# Recognition of a YokE-like PH domain-containing protein by a helical minibinder

A tryptophan on a helix is the most distinctive residue of this site on a YokE-like PH domain-containing protein from Cystobacterineae. Around it, nonpolar side chains mingle with threonines and charged residues.

Target sequence: MIRLSAQQKVQRLLRVFTRGGGPGERTRSFEDFPVEVQGQLLELARLREGELPVLACVLEEARWVLLTTNRVVIRRVEGVREVDWGELKDATTDGLHVDAALASGARGKLALNRLKLVRHEGEAVELELEAGPPFFGMWNALKAVASPHSPNWTQ

Starting minibinder, 63 residues: MSRRGRSREEREQREFQRILREAKRRARRRGFTRQQASEAIAGAVFFSDDLEALKRELRRRIR

Computed backbone of the complex, before any changes:
Amino acid sequence: MIRLSAQQKVQRLLRVFTRGGGPGERTRSFEDFPVEVQGQLLELARLREGELPVLACVLEEARWVLLTTNRVVIRRVEGVREVDWGELKDATTDGLHVDAALASGARGKLALNRLKLVRHEGEAVELELEAGPPFFGMWNALKAVASPHSPNWTQ
Amino acid sequence: MSRRGRSREEREQREFQRILREAKRRARRRGFTRQQASEAIAGAVFFSDDLEALKRELRRRIR
Repeated sequence: MIRLSAQQKVQRLLRVFTRGGGPGERTRSFEDFPVEVQGQLLELARLREGELPVLACVLEEARWVLLTTNRVVIRRVEGVREVDWGELKDATTDGLHVDAALASGARGKLALNRLKLVRHEGEAVELELEAGPPFFGMWNALKAVASPHSPNWTQ
Repeated sequence: MSRRGRSREEREQREFQRILREAKRRARRRGFTRQQASEAIAGAVFFSDDLEALKRELRRRIR
């Protein structure tokens, strides 16, 4: 068996997330959310056959980000969006935002909460995340999926 | 806050900013884009508890 199973993808993503910063109040492995919240996410994400939910950041009922074994699903007030792992080229932060945040000192790292999902084609998709360690954990996970040196998550 | 405490804090802030400026210059010499440099700097600051650790993390991330 050369391909990663769905469960192996779950474990790898969670390990990378934890190494990069780990969970917070609103950002945790999917299984750690209340069952009601899990159901709300699944109703809108409409997972495919064999697709497993992995980890989510739930800021509010209509503002959340769900990472699965196949894609990121994004809930905003205006609707639901998704970016498949095969579409993802990079996950970046705004350099000017980082500069502004750190201008007052090292504590400014705790204000970083936005990432840009750069696609191979099309407009970037912005994520709003929980600041602090969860931000860096989510960023680490997204970087790992997008890395040209990592296993191909689309296979 | 005492005058001595404020002066120390000001010196540490200036040193922090100097370290960041040096890291940015190094990143440019190594061919980093602005985005890559910002990412390396944000990560290094996040994982460092003091200025010496910050210098080590920056050197590791900006090779």

All structures were predicted, and every change in binding was computed from them rather than measured.

The binder's first helix lay along target residues D99 to A106, while its second reached target W139, K109 and F136. Each mutant was made from the parent sequence, meaning the best design at that point, and compared with it.

## 1. Q13N and E39D

Binder Q13, on the first helix, hydrogen-bonded to the backbone of target A103. Binder E39, on the second, touched target W139 and formed a salt bridge with K143, near the like-charged D90. With Q13N and E39D, predicted binding was far better, and this mutant became the parent sequence.

N13 bonded to the backbone of target G105. D39 kept the salt bridge and added hydrogen bonds to target T92 and T93, while binder S38 left target V98 for T93. The shorter acid apparently suited the threonines, although the mutations were not separated here.

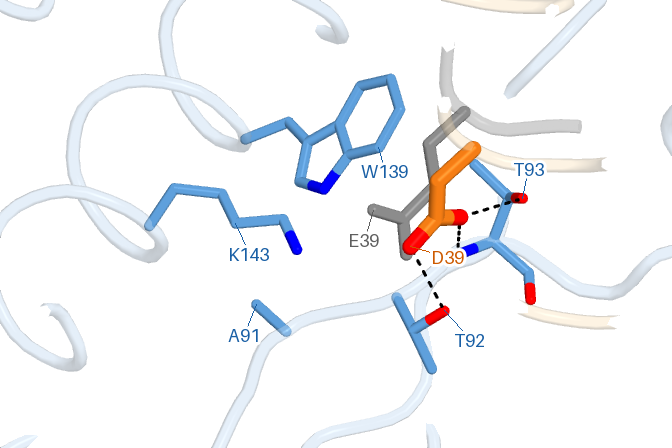
E39D beside target T92, T93, W139 and K143, with the old side chain gray, the new orange and target residues blue. The close-ups each come from a single predicted structure, whose polar contacts are dashed; the text counts only contacts that most of the models share.

## 2. R11E, N13E, Q17R and D39E

Binder R11 had no steady partner, N13 and Q17 bonded to target backbone, and D39 engaged the target threonines. Our calculations indicated that these mutations strongly disfavored complex formation. No reliable binding geometry emerged, possibly because polar contacts on both helices were disturbed at once.

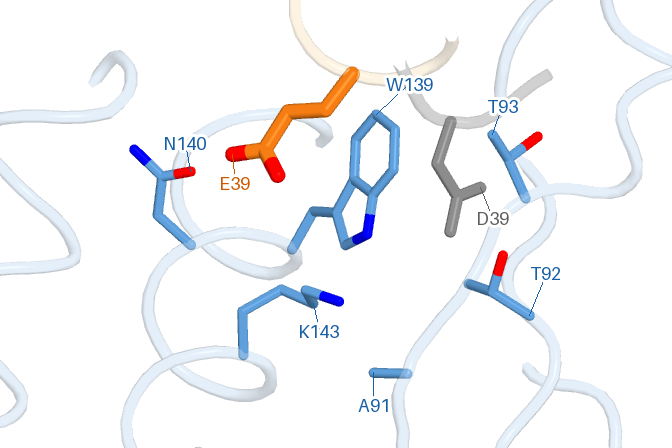
D39E with target T92, T93, W139 and K143.

## 3. F46Y

Binder F46, on the second helix, rested against target K109, P133 and F136. F46Y was predicted to render the binder more potent and was carried forward.

Tyrosine kept those partners and the backbone hydrogen bond to K109. Its hydroxyl gained no evident partner, and binder Q35 and F47 lost contacts, so the interactions did not explain the improvement.

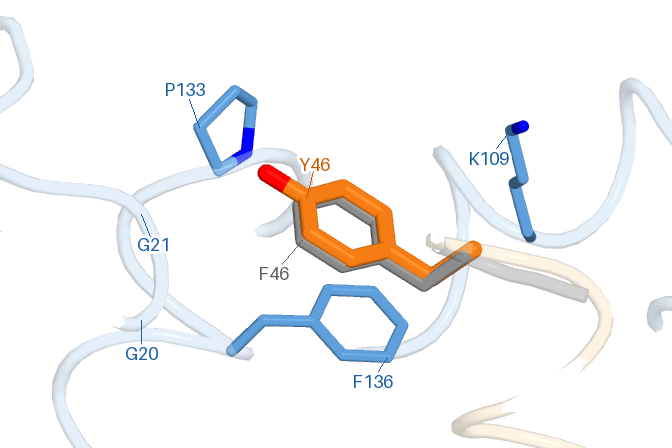
F46Y among target K109, P133 and F136.

## 4. N13M, F16K, L20V and V45Q

Binder N13 bonded to target backbone, while F16, L20 and V45 gathered around target L102. The computed effect of replacing them was highly unfavorable for binding. The mutant could not be placed with confidence. Introducing charged and polar groups probably spoiled the nonpolar cover over L102.

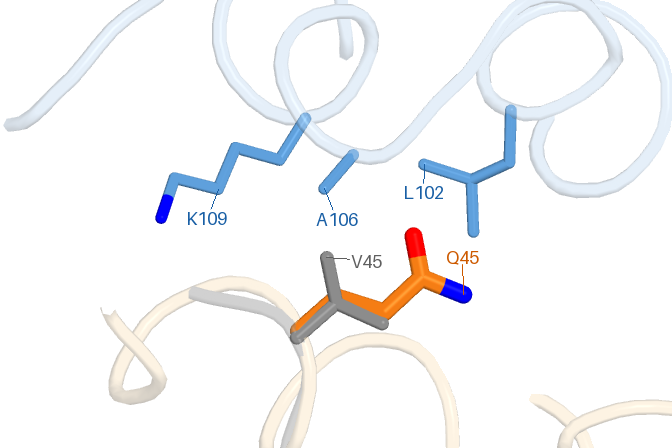
V45Q laid onto the parent's pose, beside target L102, A106 and K109.

## 5. K24Y and S38L

Binder K24, on the first helix, formed a salt bridge with target D99, and S38, on the second, hydrogen-bonded to target T93. With K24Y and S38L, binding was expected to be far poorer. The arrangement of the complex was uncertain, but neither replacement had the chemistry to reproduce the original interaction.

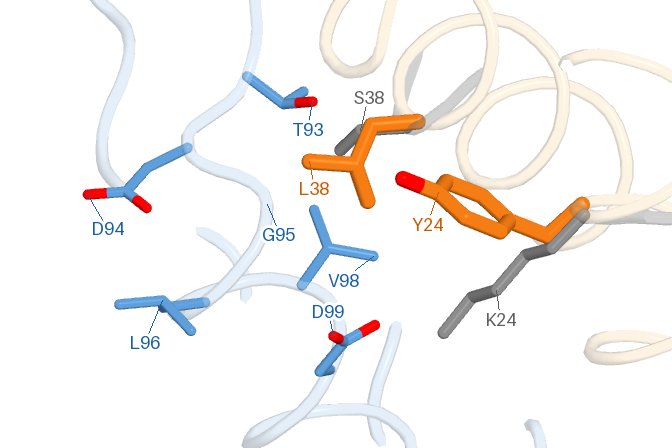
S38L and K24Y laid onto the parent's pose, near target T93, V98 and D99.

## 6. K24Q

K24Q alone removed the binder charge facing target D99. Our calculations indicated that it disfavored complex formation. Glutamine only grazed D99, which paired with binder R34 instead, and binder D39 lost its hydrogen bond to target T92. The substitute salt bridge apparently did not repay these losses.

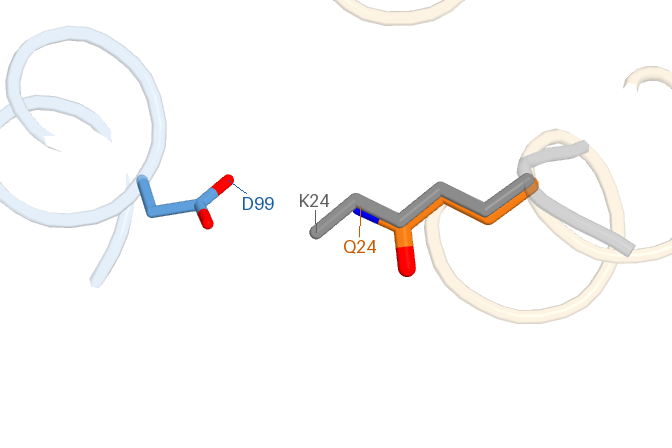
K24Q opposite target D99.

## 7. N13D, D39N, F47A and S48N

Binder N13 bonded to target backbone, and D39 paired with target K143. Binder F47 brushed target G20, while the backbone of S48, in the following loop, bonded to target K109. The mutations rendered the binder much less potent in the model.

D13 had no steady contact, and N39 retained hydrogen bonds to target T93 but lost the T92 bond and the salt bridge. Neutralizing the acid plausibly contributed, alongside loosened contacts at binder positions 46 and 48.

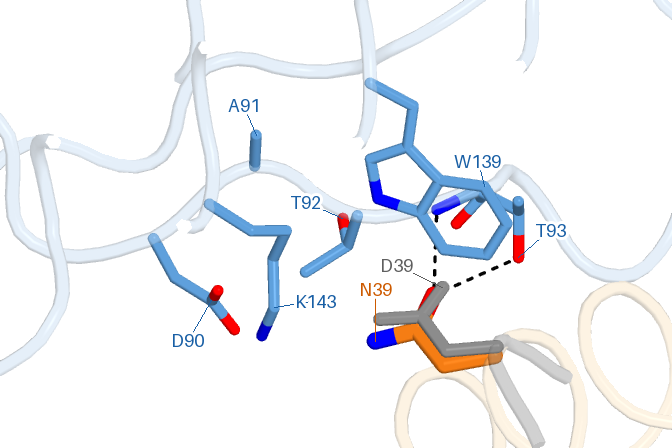
D39N with target D90, T92, T93, W139 and K143.

## 8. V45L

Binder V45, on the second helix, nestled among target L102, A106 and K109. The predicted effect of V45L was strongly unfavorable. Leucine kept the same partners, but neighboring Y46 lost both its packing and its backbone hydrogen bond with target K109. The longer side chain probably crowded this corner.

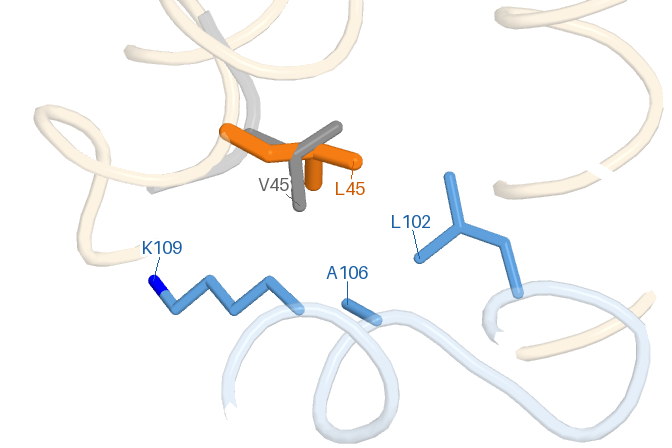
V45L among target L102, A106 and K109.

## 9. V45A

V45A shortened the same binder side chain between target L102, A106 and K109. With this mutation, modelled binding was comparable, and the parent sequence kept valine.

Alanine lost target A106, and binder Y46 no longer leaned on K109, but both backbone hydrogen bonds to that lysine survived. The position seemed to tolerate missing bulk better than excess.

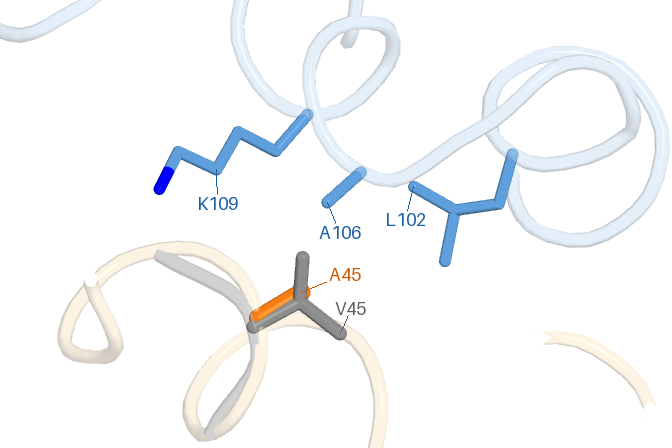
V45A among target L102, A106 and K109.

## 10. Q17I, K24R, A42Y and Y46M

Binder Q17 bonded to the backbone of target L102 and A103, and K24 paired with target D99. Binder A42 lay against target V98 and W139, and Y46 against target K109, P133 and F136. Our calculations indicated that the set strongly disfavored complex formation.

No dependable pose was found. Crowding at position 42, loss of the glutamine amide and loss of the ring at 46 were all plausible causes.

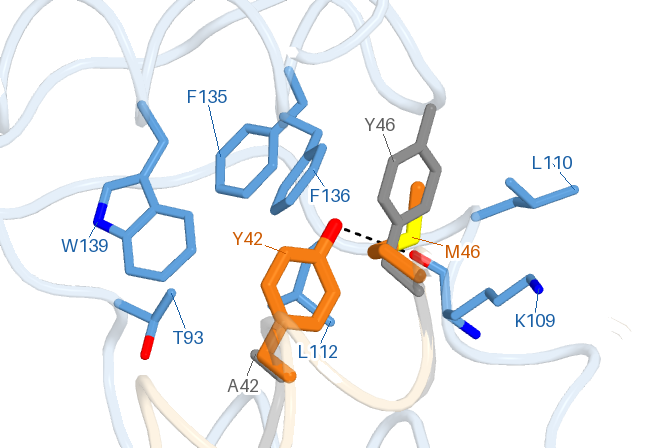
A42Y and Y46M with target K109, F136 and W139.

## 11. L20F

Binder L20, on the first helix, touched target L102. L20F was predicted to render the binder far less potent. Phenylalanine retained L102 and also reached target D99, so no lost contact explained the result. A rigid ring may have fitted poorly beside the carboxylate.

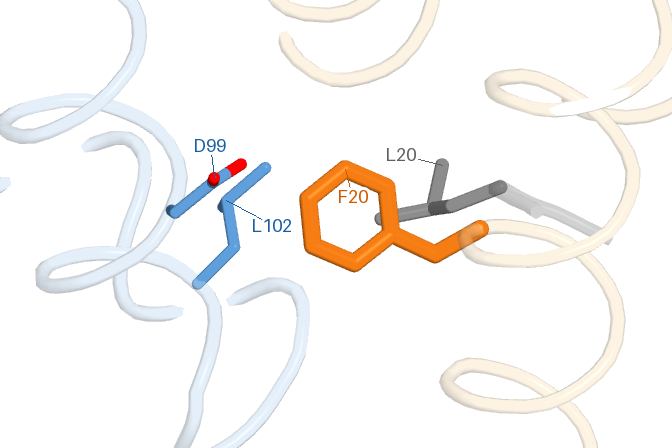
L20F beside target D99 and L102.

## 12. N13S and K24N

Binder N13 bonded to the backbone of target A103 and G105, while K24 paired with target D99. The computed effect of N13S and K24N was very unfavorable. The binder found no convincing position, perhaps because the shortened side chains could no longer secure its first helix.

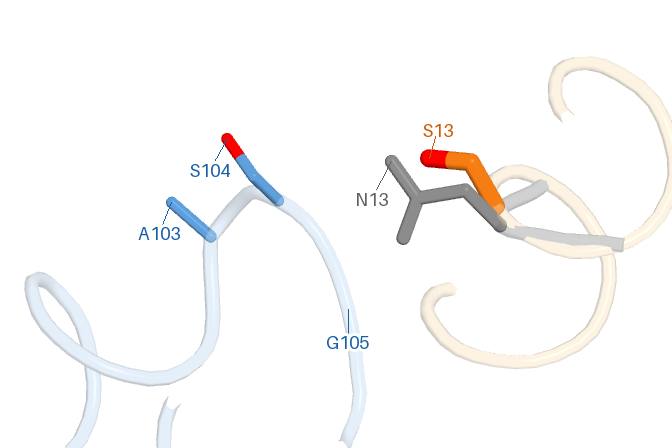
N13S laid onto the parent's pose, near target A103, S104 and G105.

## 13. Y46A

Y46A removed the binder ring lying against target K109, P133 and F136. Without it, binding was expected to be much poorer. Alanine touched only F136, and the backbone hydrogen bond to K109 disappeared. The ring probably both covered nonpolar surface and positioned the binder's main chain.

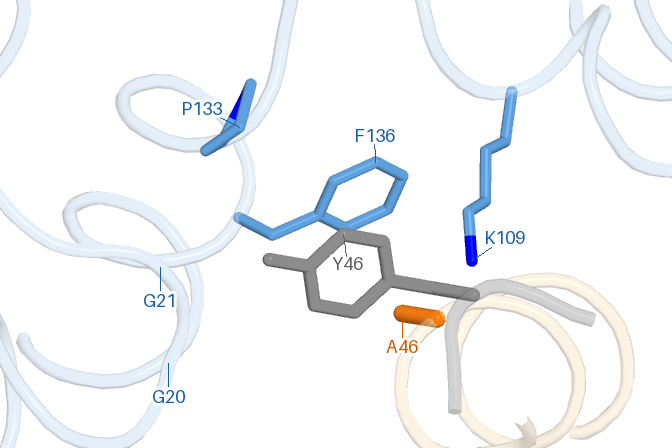
Y46A with target K109, P133 and F136.

## 14. Q17R and D39E

Binder Q17 bonded to the backbone of target L102 and A103, and binder D39 to target T92 and T93. Our calculations indicated that Q17R with D39E greatly disfavored complex formation. No trustworthy pose resulted; the longer side chains may have overshot closely spaced hydrogen-bond partners.

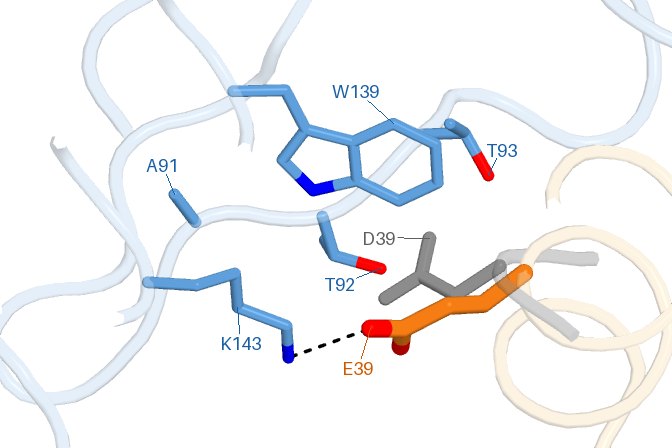
D39E beside target T92, T93, W139 and K143.

## 15. E15V and S38I

Binder E15 had no steady target contact, whereas S38 hydrogen-bonded to target T93. E15V and S38I left the binder about equally potent in the model and were not retained.

Isoleucine met target G95 and V98, and binder R34 and Q35 gained polar contacts. Binder D39, however, lost its bond to target T92 and its salt bridge. Gains and losses seemingly cancelled.

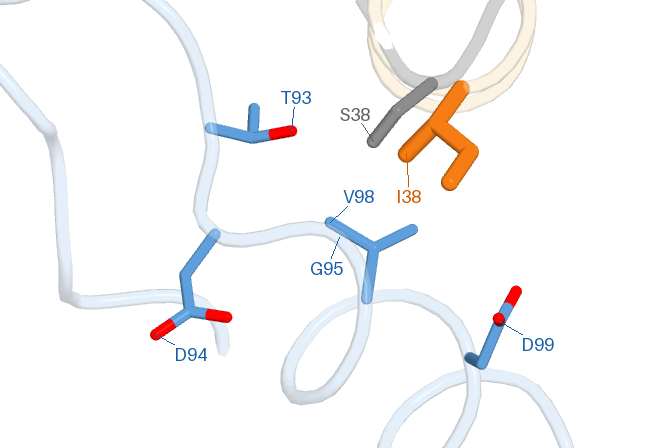
S38I near target T93, G95 and V98.

## 16. D39E

D39E alone lengthened the binder acid that engaged target T92, T93, W139 and K143. Its predicted effect was highly unfavorable. Glutamate preserved the packing and salt bridge but lost the threonine hydrogen bonds. With charge unchanged, this pointed to reach and geometry as aspartate's advantage.

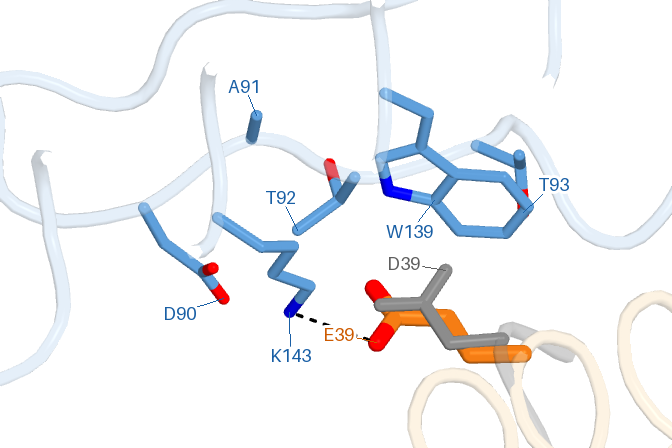
D39E among target D90, T92, T93, W139 and K143.

## 17. R34P, Q35S, F47E and L51N

On the binder's second helix, Q35 touched target T92 and F47 skimmed target G20. Neither binder R34 nor L51, on the third helix, had a steady partner. With these mutations, predicted binding was better, and the mutant became the parent sequence.

S35 still touched T92, while the other replacements made no lasting contact. The backbone of binder D39 gained a hydrogen bond to target T93, and binder N13 loosened from target S104. A subtle adjustment of the second helix may have helped, but no single mutation could be credited.

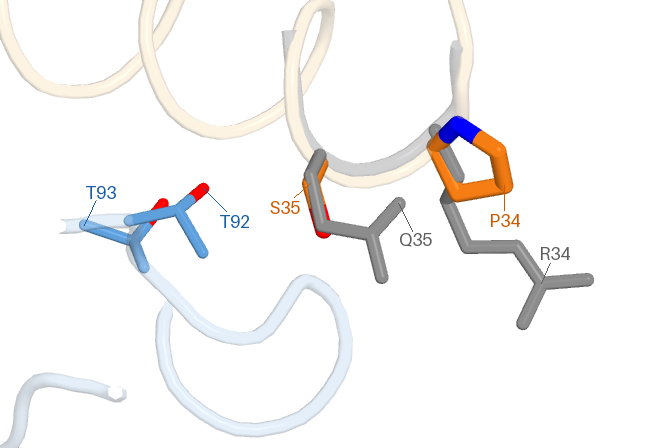
Q35S and R34P near target T92 and T93.

## 18. V45Y

In the new parent sequence, binder V45 still sat among target L102, A106 and K109. Our calculations indicated that V45Y strongly disfavored complex formation. Tyrosine bonded to the backbone of A106, but its own backbone bond to K109 was lost. As with leucine, extra bulk apparently disturbed the approach to that lysine.

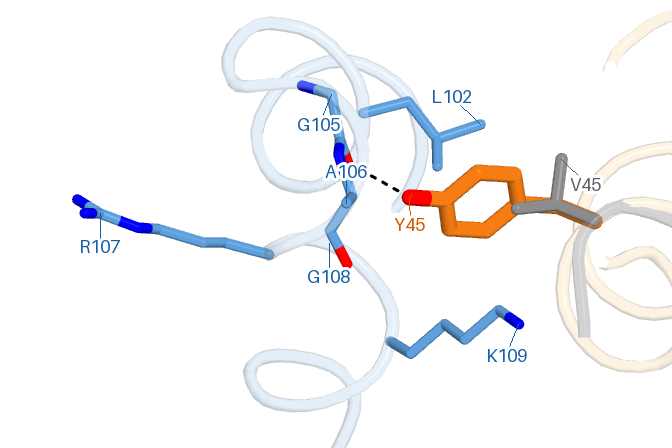
V45Y with target L102, A106 and K109.

## 19. N13H, S38M, A42I and Y46N

Binder N13 lightly brushed target A103 to G105, and S38 bonded to target T93. Binder A42 met target V98 and W139, and Y46 covered target K109, P133 and F136. The mutations were predicted to render the binder far less potent.

The binder shifted: M38 and I42 touched target W139, but H13 and N46 had no steady partners. Added bulk near the tryptophan and loss of the ring may together have displaced it.

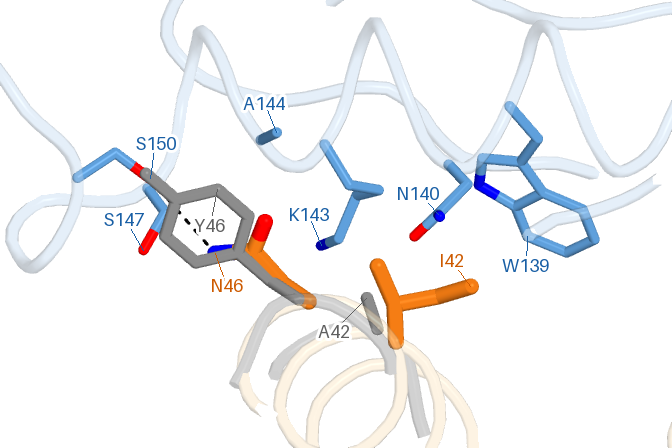
A42I and Y46N near target W139, N140 and K143, with the old binder laid onto the new pose.

## What the target favored

The best design overall was mutant 17, which carried Q13N, R34P, Q35S, E39D, F46Y, F47E and L51N. Its interface was confidently modelled, and its predicted binding was far better than that of the starting design.

Final sequence: MSRRGRSREERENREFQRILREAKRRARRRGFTPSQASDAIAGAVYESDDNEALKRELRRRIR

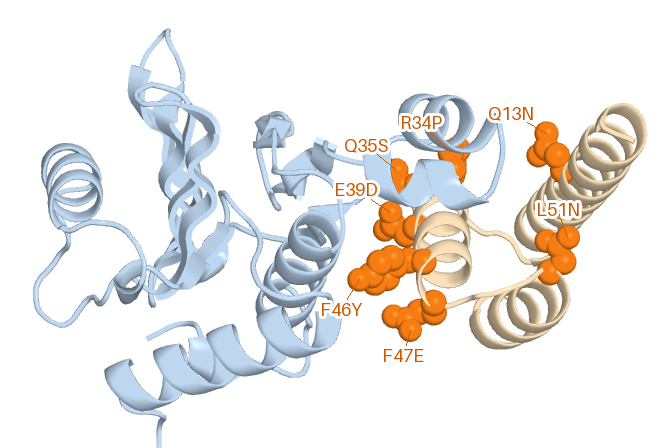
The final complex, with the target pale blue, the binder pale orange and side chains that differ from the start as orange spheres.

On the binder's second helix, the predictions favored aspartate at 39, hydrogen-bonded to target T92 and T93 while meeting W139 and K143. They also favored an aromatic ring at 46, preferably tyrosine, against target K109, P133 and F136. Binder position 45 suited a small nonpolar residue, valine or alanine. Alanine remained at 42, although larger residues were tried there only in combination, and position 38 accepted serine or, in one paired mutant, isoleucine.

On the first helix, the predictions favored leucine at 20 against target L102 and lysine at 24 opposite target D99. Binder F16 supplied further nonpolar cover and Q17 bonded to target backbone, though neither was mutated alone. The clearest changes to avoid were lengthening the acid at 39, enlarging 20 or 45, neutralizing 24 and removing the ring at 46.